# Mutating a minibinder against a Vibrio pyridoxamine 5'-phosphate oxidase domain protein

Target sequence: MEIIEQDDRLNLDEFLTRPLYAFLASMSGNGACCSPVWFLWEDKKIWIISVKGDSFAKRVNESPNCSISIVDWDKDSGKSQHIGLRGTAELDEFDKVKANRLLSKYLGSEVLKWPQRFVDFQNSPGNVLVRFTPKSVVVRDQSYRFRG

Starting binder sequence: PSFGRELLRAAETGDATALMGVVRRLLAARGAAPLPFENEEDEDSDYSEDVKRLHRLYMRLEAAETREEAARAVREAVQ

Predicted complex (target, then binder):
């Protein structure tokens, strides 16, 4: 993995622990597609849950080169940070333990409080994990302050 | 749709939670569960039309704050 640009005020590993949406850009026969997904940063990979019927998993399986953009922006404070990744995605066997670590990042650790749809799907057939391996990364902090 | 009468009947007496239970059962009968995400562009999805309708109804029921909102969601989904 090559870091093309790294703002020293922003740590890549810490940023990727935040419960943000990742935007996965992939190719289809009809052009580029962009999928908003939840993600887990683990083992220097970005992991994404895919359920039966999801087309983005089929797209990356056929054309593995893709990119991911992740943004942390807060209008009130002026936080404006982003990470851009280019790399390849592959399909991996569904692993409930890893899936629940991913979901806990967004839903919290108290599984009994989760909306039931995030529990029920885990026992359905056809789930996979998408494993994105970054080849290049840009890490930028463009935060601003309002003038007083 | 084939599940319409059951849902309309359940909406007469049930709240959103009870209706979500009915939708889960209808999805299970189709080999599915409520989807955790709706990440796909519509034309690329492999889901059947019934599963899509049931999933969208499930999310509307989860968000419903009143029984009237839940009943309306059911009526719209079965049209």
């Amino acid at each position: 993995m090559e870091i093309i640009e790294q703002d020293d005020r922003l740590n890549l590993d810490e940023f990727l622990t935040r419960p943000l949406y990742a935007f996965l850009a992939s190719m289809s026969g009809n052009g580029a597609c962009c999928s908003p997904v939840w993600f887990l940063w683990e083992d220097k990979k970005i992991w994404i849950i895919s359920v039966k019927g999801d087309s983005f998993a089929k797209r990356v399986n056929e054309s593995p080169n893709c990119s991911i953009s992740i943004v942390d922006w807060d209008k009130d404070s002026g936080k404006s940070q982003h990470i851009g990744l280019r790399g390849t995605a592959e399909l991996d066997e569904f692993d409930k333990v890893k899936a629940n670590r991913l979901l806990s990042k967004y839903l919290g650790s108290e599984v009994l409080k989760w909306p039931q749809r995030f529990v029920d799907f885990q026992n359905s057939p056809g789930n996979v994990l998408v494993r994105f391996t970054p080849k290049s990364v840009v890490v930028r902090d463009q935060s601003y302050r309002f003038r007083g | 749709p084939s599940f319409g009468r059951e849902l309309l009947r359940a909406a007469e007496t049930g709240d959103a939670t009870a209706l979500m239970g009915v939708v889960r059962r209808l999805l299970a009968a189709r080999g599915a569960a409520p989807l955790p995400f709706e990440n796909e562009e519509d034309e690329d999805s492999d889901y059947s039309e019934d599963v899509k309708r049931l999933h969208r109804l499930y999310m509307r029921l989860e968000a419903a704050e009143t029984r009237e909102e839940a009943a309306r969601a059911v009526r719209e989904a079965v049209q």

The target is a Vibrio pyridoxamine 5'-phosphate oxidase N-terminal domain-containing protein, and the minibinder has 79 residues. The site combines a hydrophobic patch (target Trp38, Val51, Phe118 and Phe121), bordered by Arg117, with a polar stretch from Lys52 to Arg59. The binder approaches it with a long loop and its third helix. All structures and binding effects here are computed, not measured.

Each mutant is compared with the parent sequence, meaning the best design so far.

## Pro34→Gln, Pro36→Gly and Phe37→Val

The mutant combining Pro34→Gln, Pro36→Gly and Phe37→Val is predicted to bind more loosely than the parent sequence. Binder Pro36 normally rests against target Val51, Phe118 and Phe121, with a backbone hydrogen bond to target Arg117. Glycine merely grazes that arginine, and the pose shifts. Binder Val37 still meets target Trp38 and Phe118, and the glutamine leans on target Arg117. Lost proline packing is a plausible cause, though not isolated here.

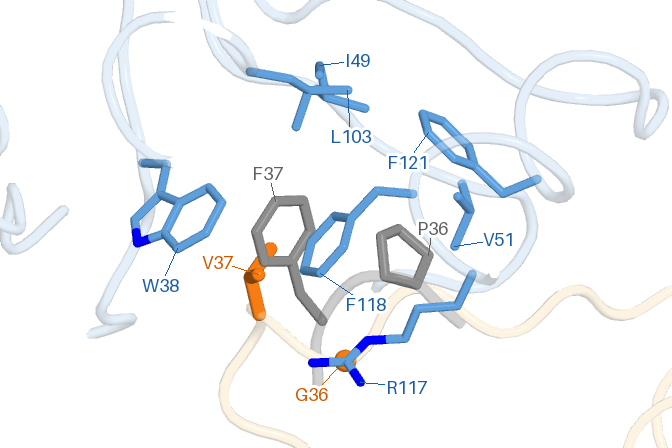
Phe37→Val and Pro36→Gly near target Trp38, Phe118 and Phe121, with old side chains gray, new ones orange and target residues blue. In every panel, a dashed line is a polar contact in that particular model; the text counts only contacts that most of the models share.

## Asn39→Asp

When Asn39→Asp is introduced, predicted binding is essentially unchanged. This loop position goes from skimming the surface to hydrogen bonding with target Ser55. However, binder Glu40 loses a bond to that serine, and the new charge sits near the negative target Asp54, so gains and costs may cancel.

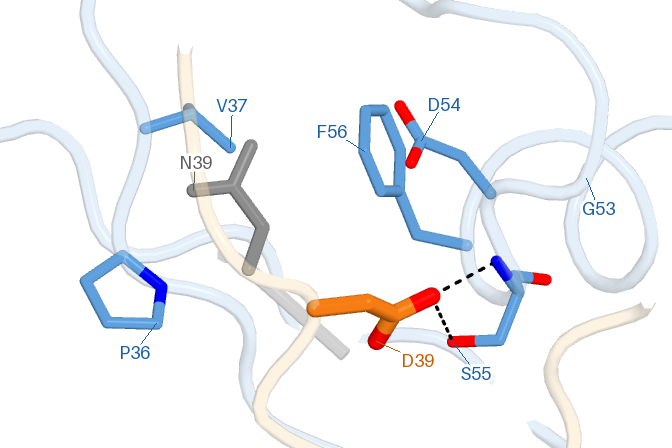
Asn39→Asp beside target Asp54, Ser55 and Phe56.

## Glu40→Leu

With Glu40→Leu, the binder is expected to hold the target about as strongly. Leucine gives up hydrogen bonds to target Ser55 and Phe56 and a salt bridge to target Arg59. Binder Asp42 takes over the serine and arginine, suggesting that this acidic loop has spare partners to offer.

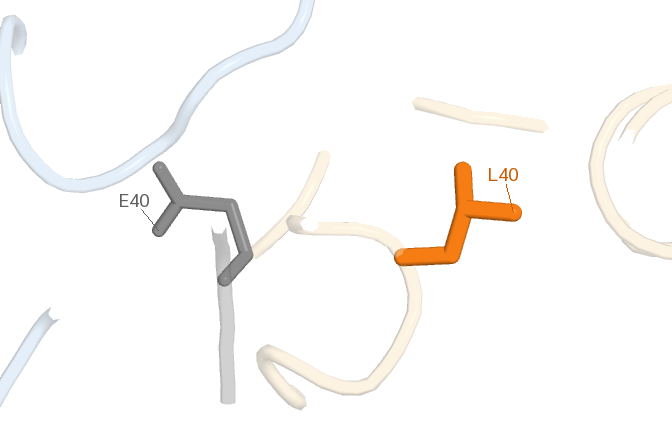
Glu40→Leu, with the old binder laid onto the new pose.

## Pro36→Ala, Asn39→Leu and Glu62→Tyr

Together, Pro36→Ala, Asn39→Leu and Glu62→Tyr severely undermine the modelled interaction. No reliable pose emerges, so the new contacts are unknown. The mutant removes both the proline ring from the hydrophobic patch and the helix 3 salt bridge to target Arg117, but the blame cannot be divided among the mutations.

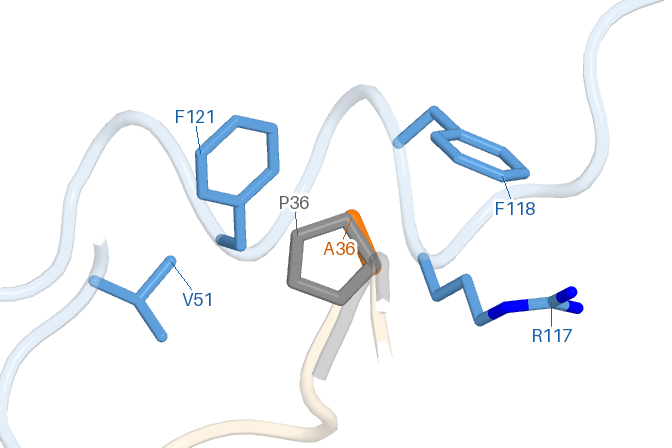
Pro36→Ala with target Val51, Arg117, Phe118 and Phe121.

## Glu40→Ala

Glu40→Ala in the binding loop has a neutral influence on predicted binding. Alanine makes no lasting contact, and this time binder Glu41 picks up target Arg59. As with leucine, a neighboring acid appears to cover the loss.

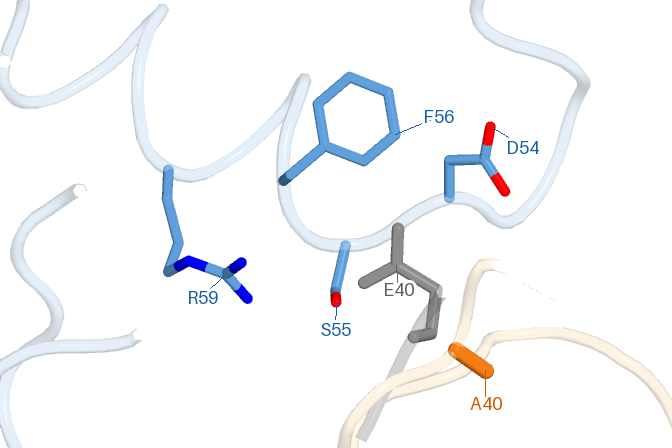
Glu40→Ala near target Asp54, Ser55, Phe56 and Arg59.

## Arg24→Thr

Benchmarked against the parent sequence, Arg24→Thr ranks higher for predicted binding and is carried forward. Both side chains, on helix 2, only brush target Asp120, so local contacts do not explain the gain. Elsewhere, binder Phe37 reaches target Ile49, and binder Glu40 leaves the like-charged target Asp54 while losing a bond to target Ser55. The benefit may be indirect.

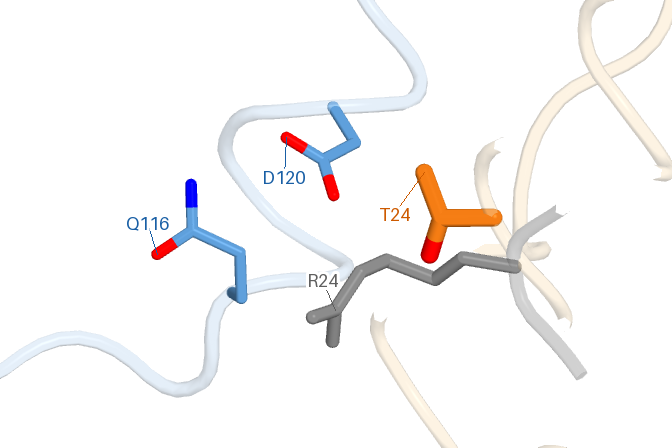
Arg24→Thr near target Gln116 and Asp120.

## Tyr47→Phe

Tyr47→Phe is probably indistinguishable from the parent sequence in computed binding. Either ring lies against target Lys52, which suggests that the hydroxyl adds little at this loop position in this background.

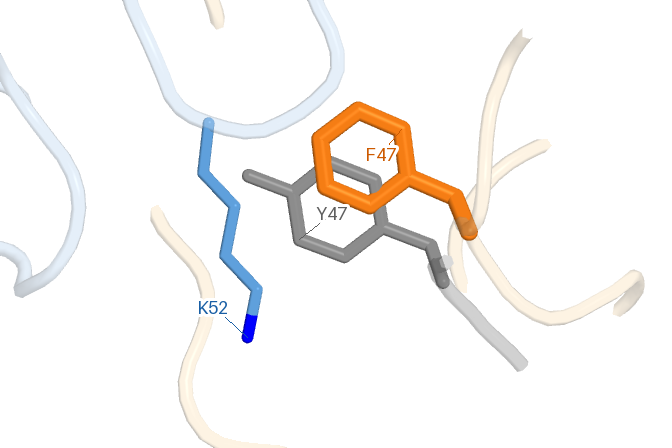
Tyr47→Phe beside target Lys52.

## Leu35→Tyr

Introducing Leu35→Tyr weakens predicted binding. Like leucine, the larger ring makes only glancing contact with target Val51 and Arg117. Binder Tyr58 even gains a hydrogen bond to that arginine's backbone, so the contacts leave the decline unexplained.

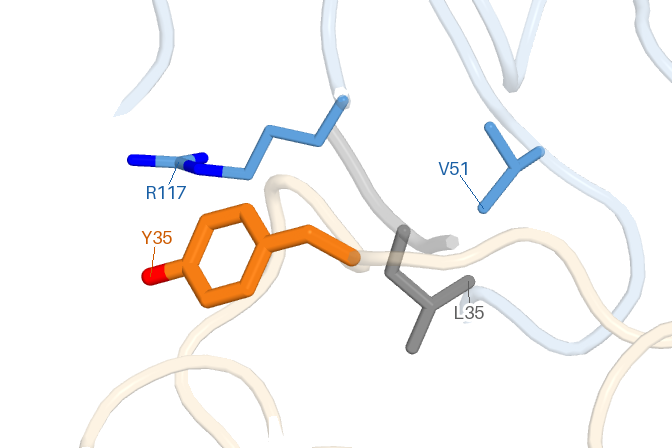
Leu35→Tyr near target Val51 and Arg117.

## Leu35→Asp, Pro36→Gln and Glu62→Trp

If the binder carries Leu35→Asp, Pro36→Gln and Glu62→Trp, it is expected to bind far less strongly. It cannot be placed on the target with confidence. Two polar side chains would probably suit the hydrophobic patch poorly, and tryptophan cannot keep the salt bridge to target Arg117. Any of these could contribute.

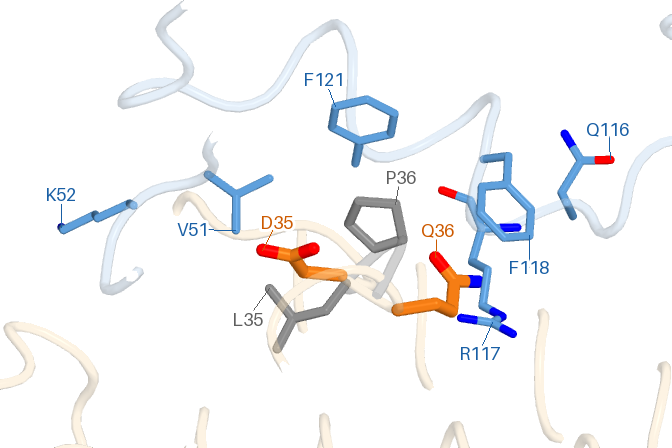
Pro36→Gln and Leu35→Asp laid onto the earlier design's pose, near target Val51, Arg117, Phe118 and Phe121.

## Phe37→Met, Glu38→Tyr and Tyr47→Asp

With Phe37→Met, Glu38→Tyr and Tyr47→Asp, the predicted interaction is undermined. Binder Phe37 spans target Trp38, Ile49 and Phe118, whereas methionine keeps only the tryptophan and adds target Tyr21. The aspartate loses the old ring's contact with target Lys52, and position 38 stays unengaged. Losing either aromatic ring could account for the result.

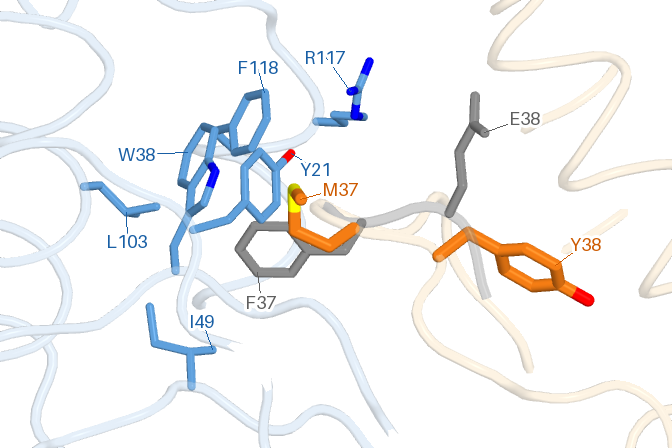
Phe37→Met and Glu38→Tyr with target Tyr21, Trp38, Ile49 and Phe118.

## Leu35→Asn

Leu35→Asn in the loop disfavors predicted binding. Yet asparagine touches target Val51 and hydrogen bonds to target Asp54, while binder Phe37 adds target Leu103. Perhaps stripping water from the amide costs more than these contacts return.

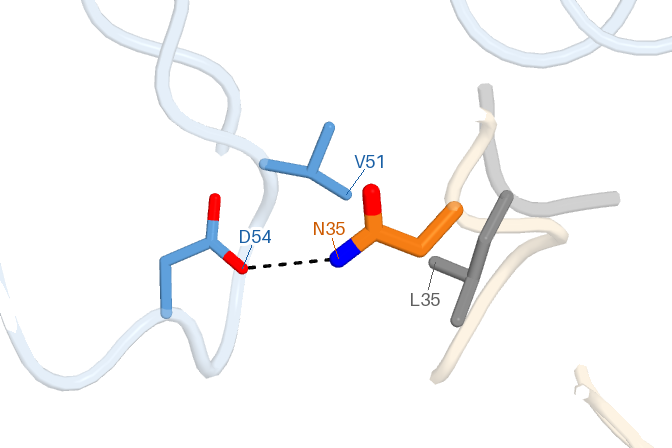
Leu35→Asn beside target Val51 and Asp54.

## Glu38→Lys

Against the parent sequence, Glu38→Lys ranks about equally for predicted binding. Neither side chain engages the target steadily, which probably explains why this loop position tolerates a charge reversal.

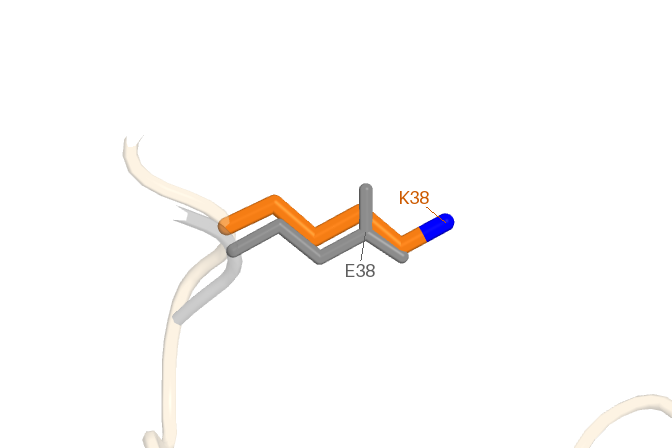
Glu38→Lys, with no target residue close enough to draw.

## Ala33→Asn

Ala33→Asn comes out far looser than the parent sequence in the predictions. The alanine's contact with target Phe121 is exchanged for a hydrogen bond to target Ser124. Further along the loop, binder Pro34 loses target Arg117 and binder Tyr47 loses target Lys52. A larger, polar group here may unseat the loop.

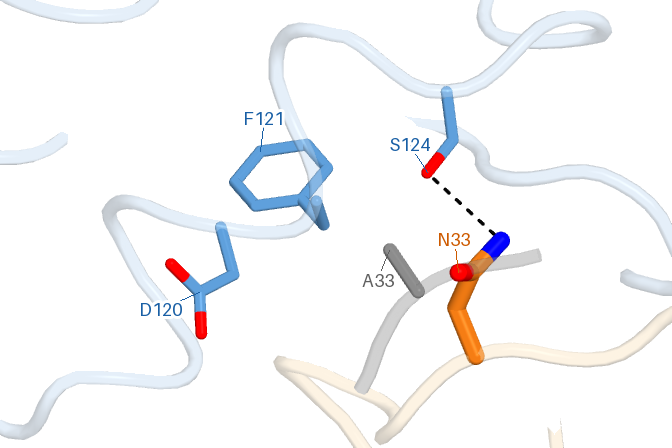
Ala33→Asn near target Asp120, Phe121 and Ser124.

## Met59→Phe

When Met59→Phe is introduced, predicted binding improves, and the mutation joins Thr24 in the parent sequence. Both residues press against target Arg117 from helix 3, but a flat, rigid ring may offer arginine a better surface than flexible methionine does. Binder Glu40 also gains a salt bridge to target Arg59.

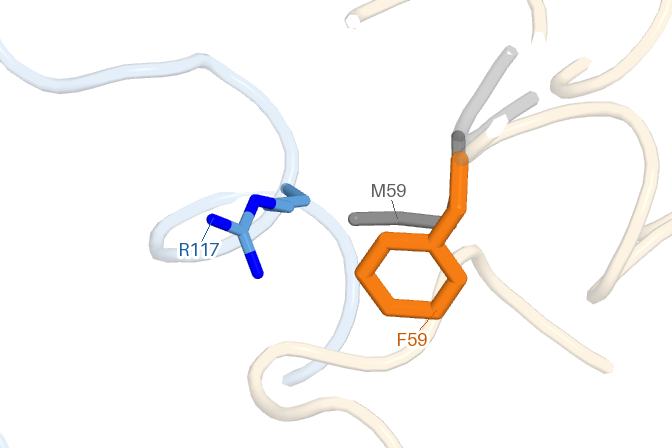
Met59→Phe beside target Arg117.

## Glu41→Tyr

Given Glu41→Tyr, the binder is expected to bind less strongly. The glutamate's hydrogen bond to target Ser55 disappears, and tyrosine finds no stable partner. Binder Asp42 engages target Ser55 and Arg59, apparently without making up for the losses, which include binder Pro34's packing against target Arg117 and Asp120.

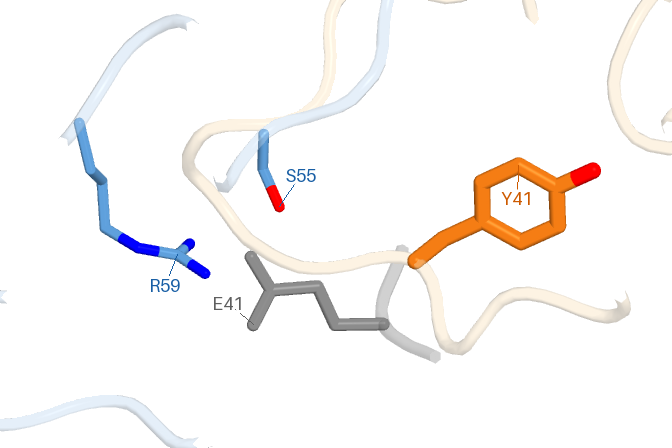
Glu41→Tyr near target Ser55 and Arg59.

## Ala29→Arg, Asn39→Asp and Glu41→Tyr

Ala29→Arg, Asn39→Asp and Glu41→Tyr together reinforce the modelled interaction, and all three enter the parent sequence. Binder Asp39 hydrogen bonds to the side chain and backbone of target Ser55, where asparagine only grazed target Gly53. Binder Tyr41 now lies against target Cys33, bonds to the backbone of target Cys34 and uses its own backbone to reach target Ser55. Binder Leu35, Asp44 and Ser45 gain contacts too, while Arg29 on helix 2 makes no steady one.

In the earlier predictions, Asn39→Asp alone is neutral and Glu41→Tyr alone is harmful. The aspartate may position the loop so that the tyrosine can dock, although a role for Arg29 cannot be excluded.

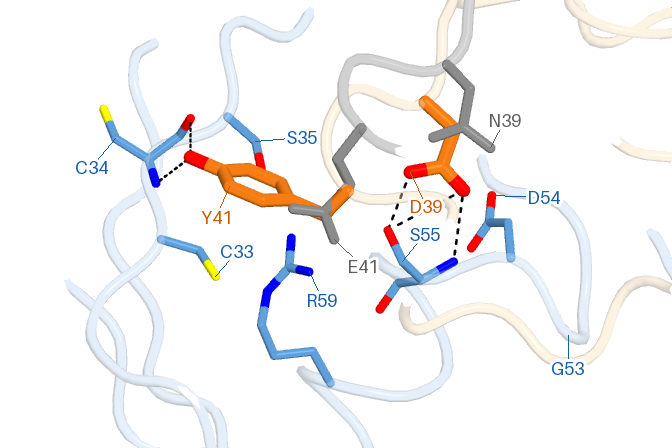
Glu41→Tyr and Asn39→Asp with target Cys33, Cys34, Asp54 and Ser55.

## Ala63→Leu

Ala63→Leu in helix 3 disfavors predicted binding. Neither residue holds a target contact, but binder Asp44 loses its bond to target Asn30, and binder Asp39 comes near the like-charged target Asp54. The added bulk may disturb the loop indirectly.

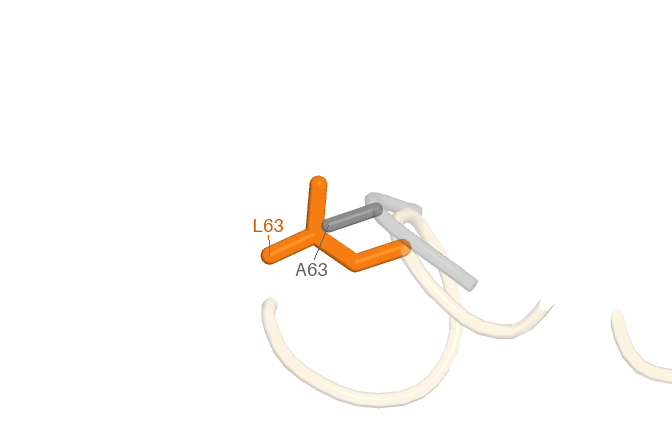
Ala63→Leu, with no target residue near enough to show.

## Pro36→Ala

Compared with the parent sequence, Pro36→Ala ranks far lower for predicted binding. Alanine keeps neither the packing against target Phe118 and Phe121 nor the backbone hydrogen bond to target Arg117. Proline probably supplies both a nonpolar surface and a constrained backbone. This single mutation also supports the idea that its loss hurts the earlier mutants carrying glycine, alanine or glutamine here.

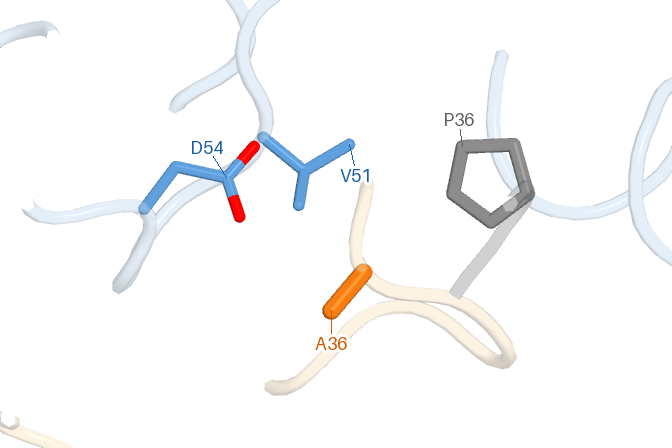
Pro36→Ala near target Val51 and Asp54, with the old binder laid onto the new pose.

## The best design

The best design carries Arg24→Thr, Ala29→Arg, Asn39→Asp, Glu41→Tyr and Met59→Phe. It is predicted to bind far better than the start, with a confidently modelled interface.

Final sequence: PSFGRELLRAAETGDATALMGVVTRLLARRGAAPLPFEDEYDEDSDYSEDVKRLHRLYFRLEAAETREEAARAVREAVQ

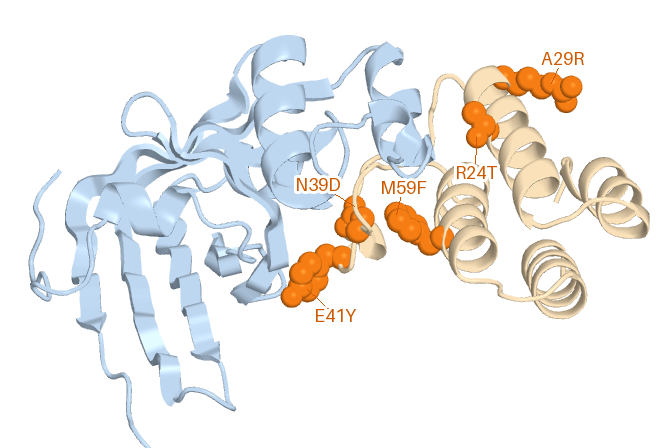
The final complex, with the target pale blue, the binder pale orange and side chains that differ from the start as orange spheres.

## What this target wants from a binder

At the hydrophobic patch, the predictions favor proline at binder position 36, against target Phe118 and Phe121. Phenylalanine at 37 covers target Trp38, Ile49 and Phe118, though it is never mutated alone. Nearby, alanine is strongly preferred to asparagine at 33, and leucine to tyrosine or asparagine at 35.

At target Arg117, they favor an aromatic ring at binder position 59, accompanied by binder Tyr58 and the Glu62 salt bridge, whose separate contributions are untested. Around target Ser55 and Cys33, they favor binder Asp39 and Tyr41 together, in a design that also has Arg29. Binder residues 44 to 47 complete the contact with the polar stretch, including an acid at 46 for target Lys58 and a ring at 47. At the periphery, threonine is preferred to arginine at 24.

Binder positions 38 and 40 tolerate the single substitutions tried. The predictions argue against replacing Pro36, enlarging Ala63 to leucine, adding Tyr41 by itself, or assuming that a new hydrogen bond will repay lost packing.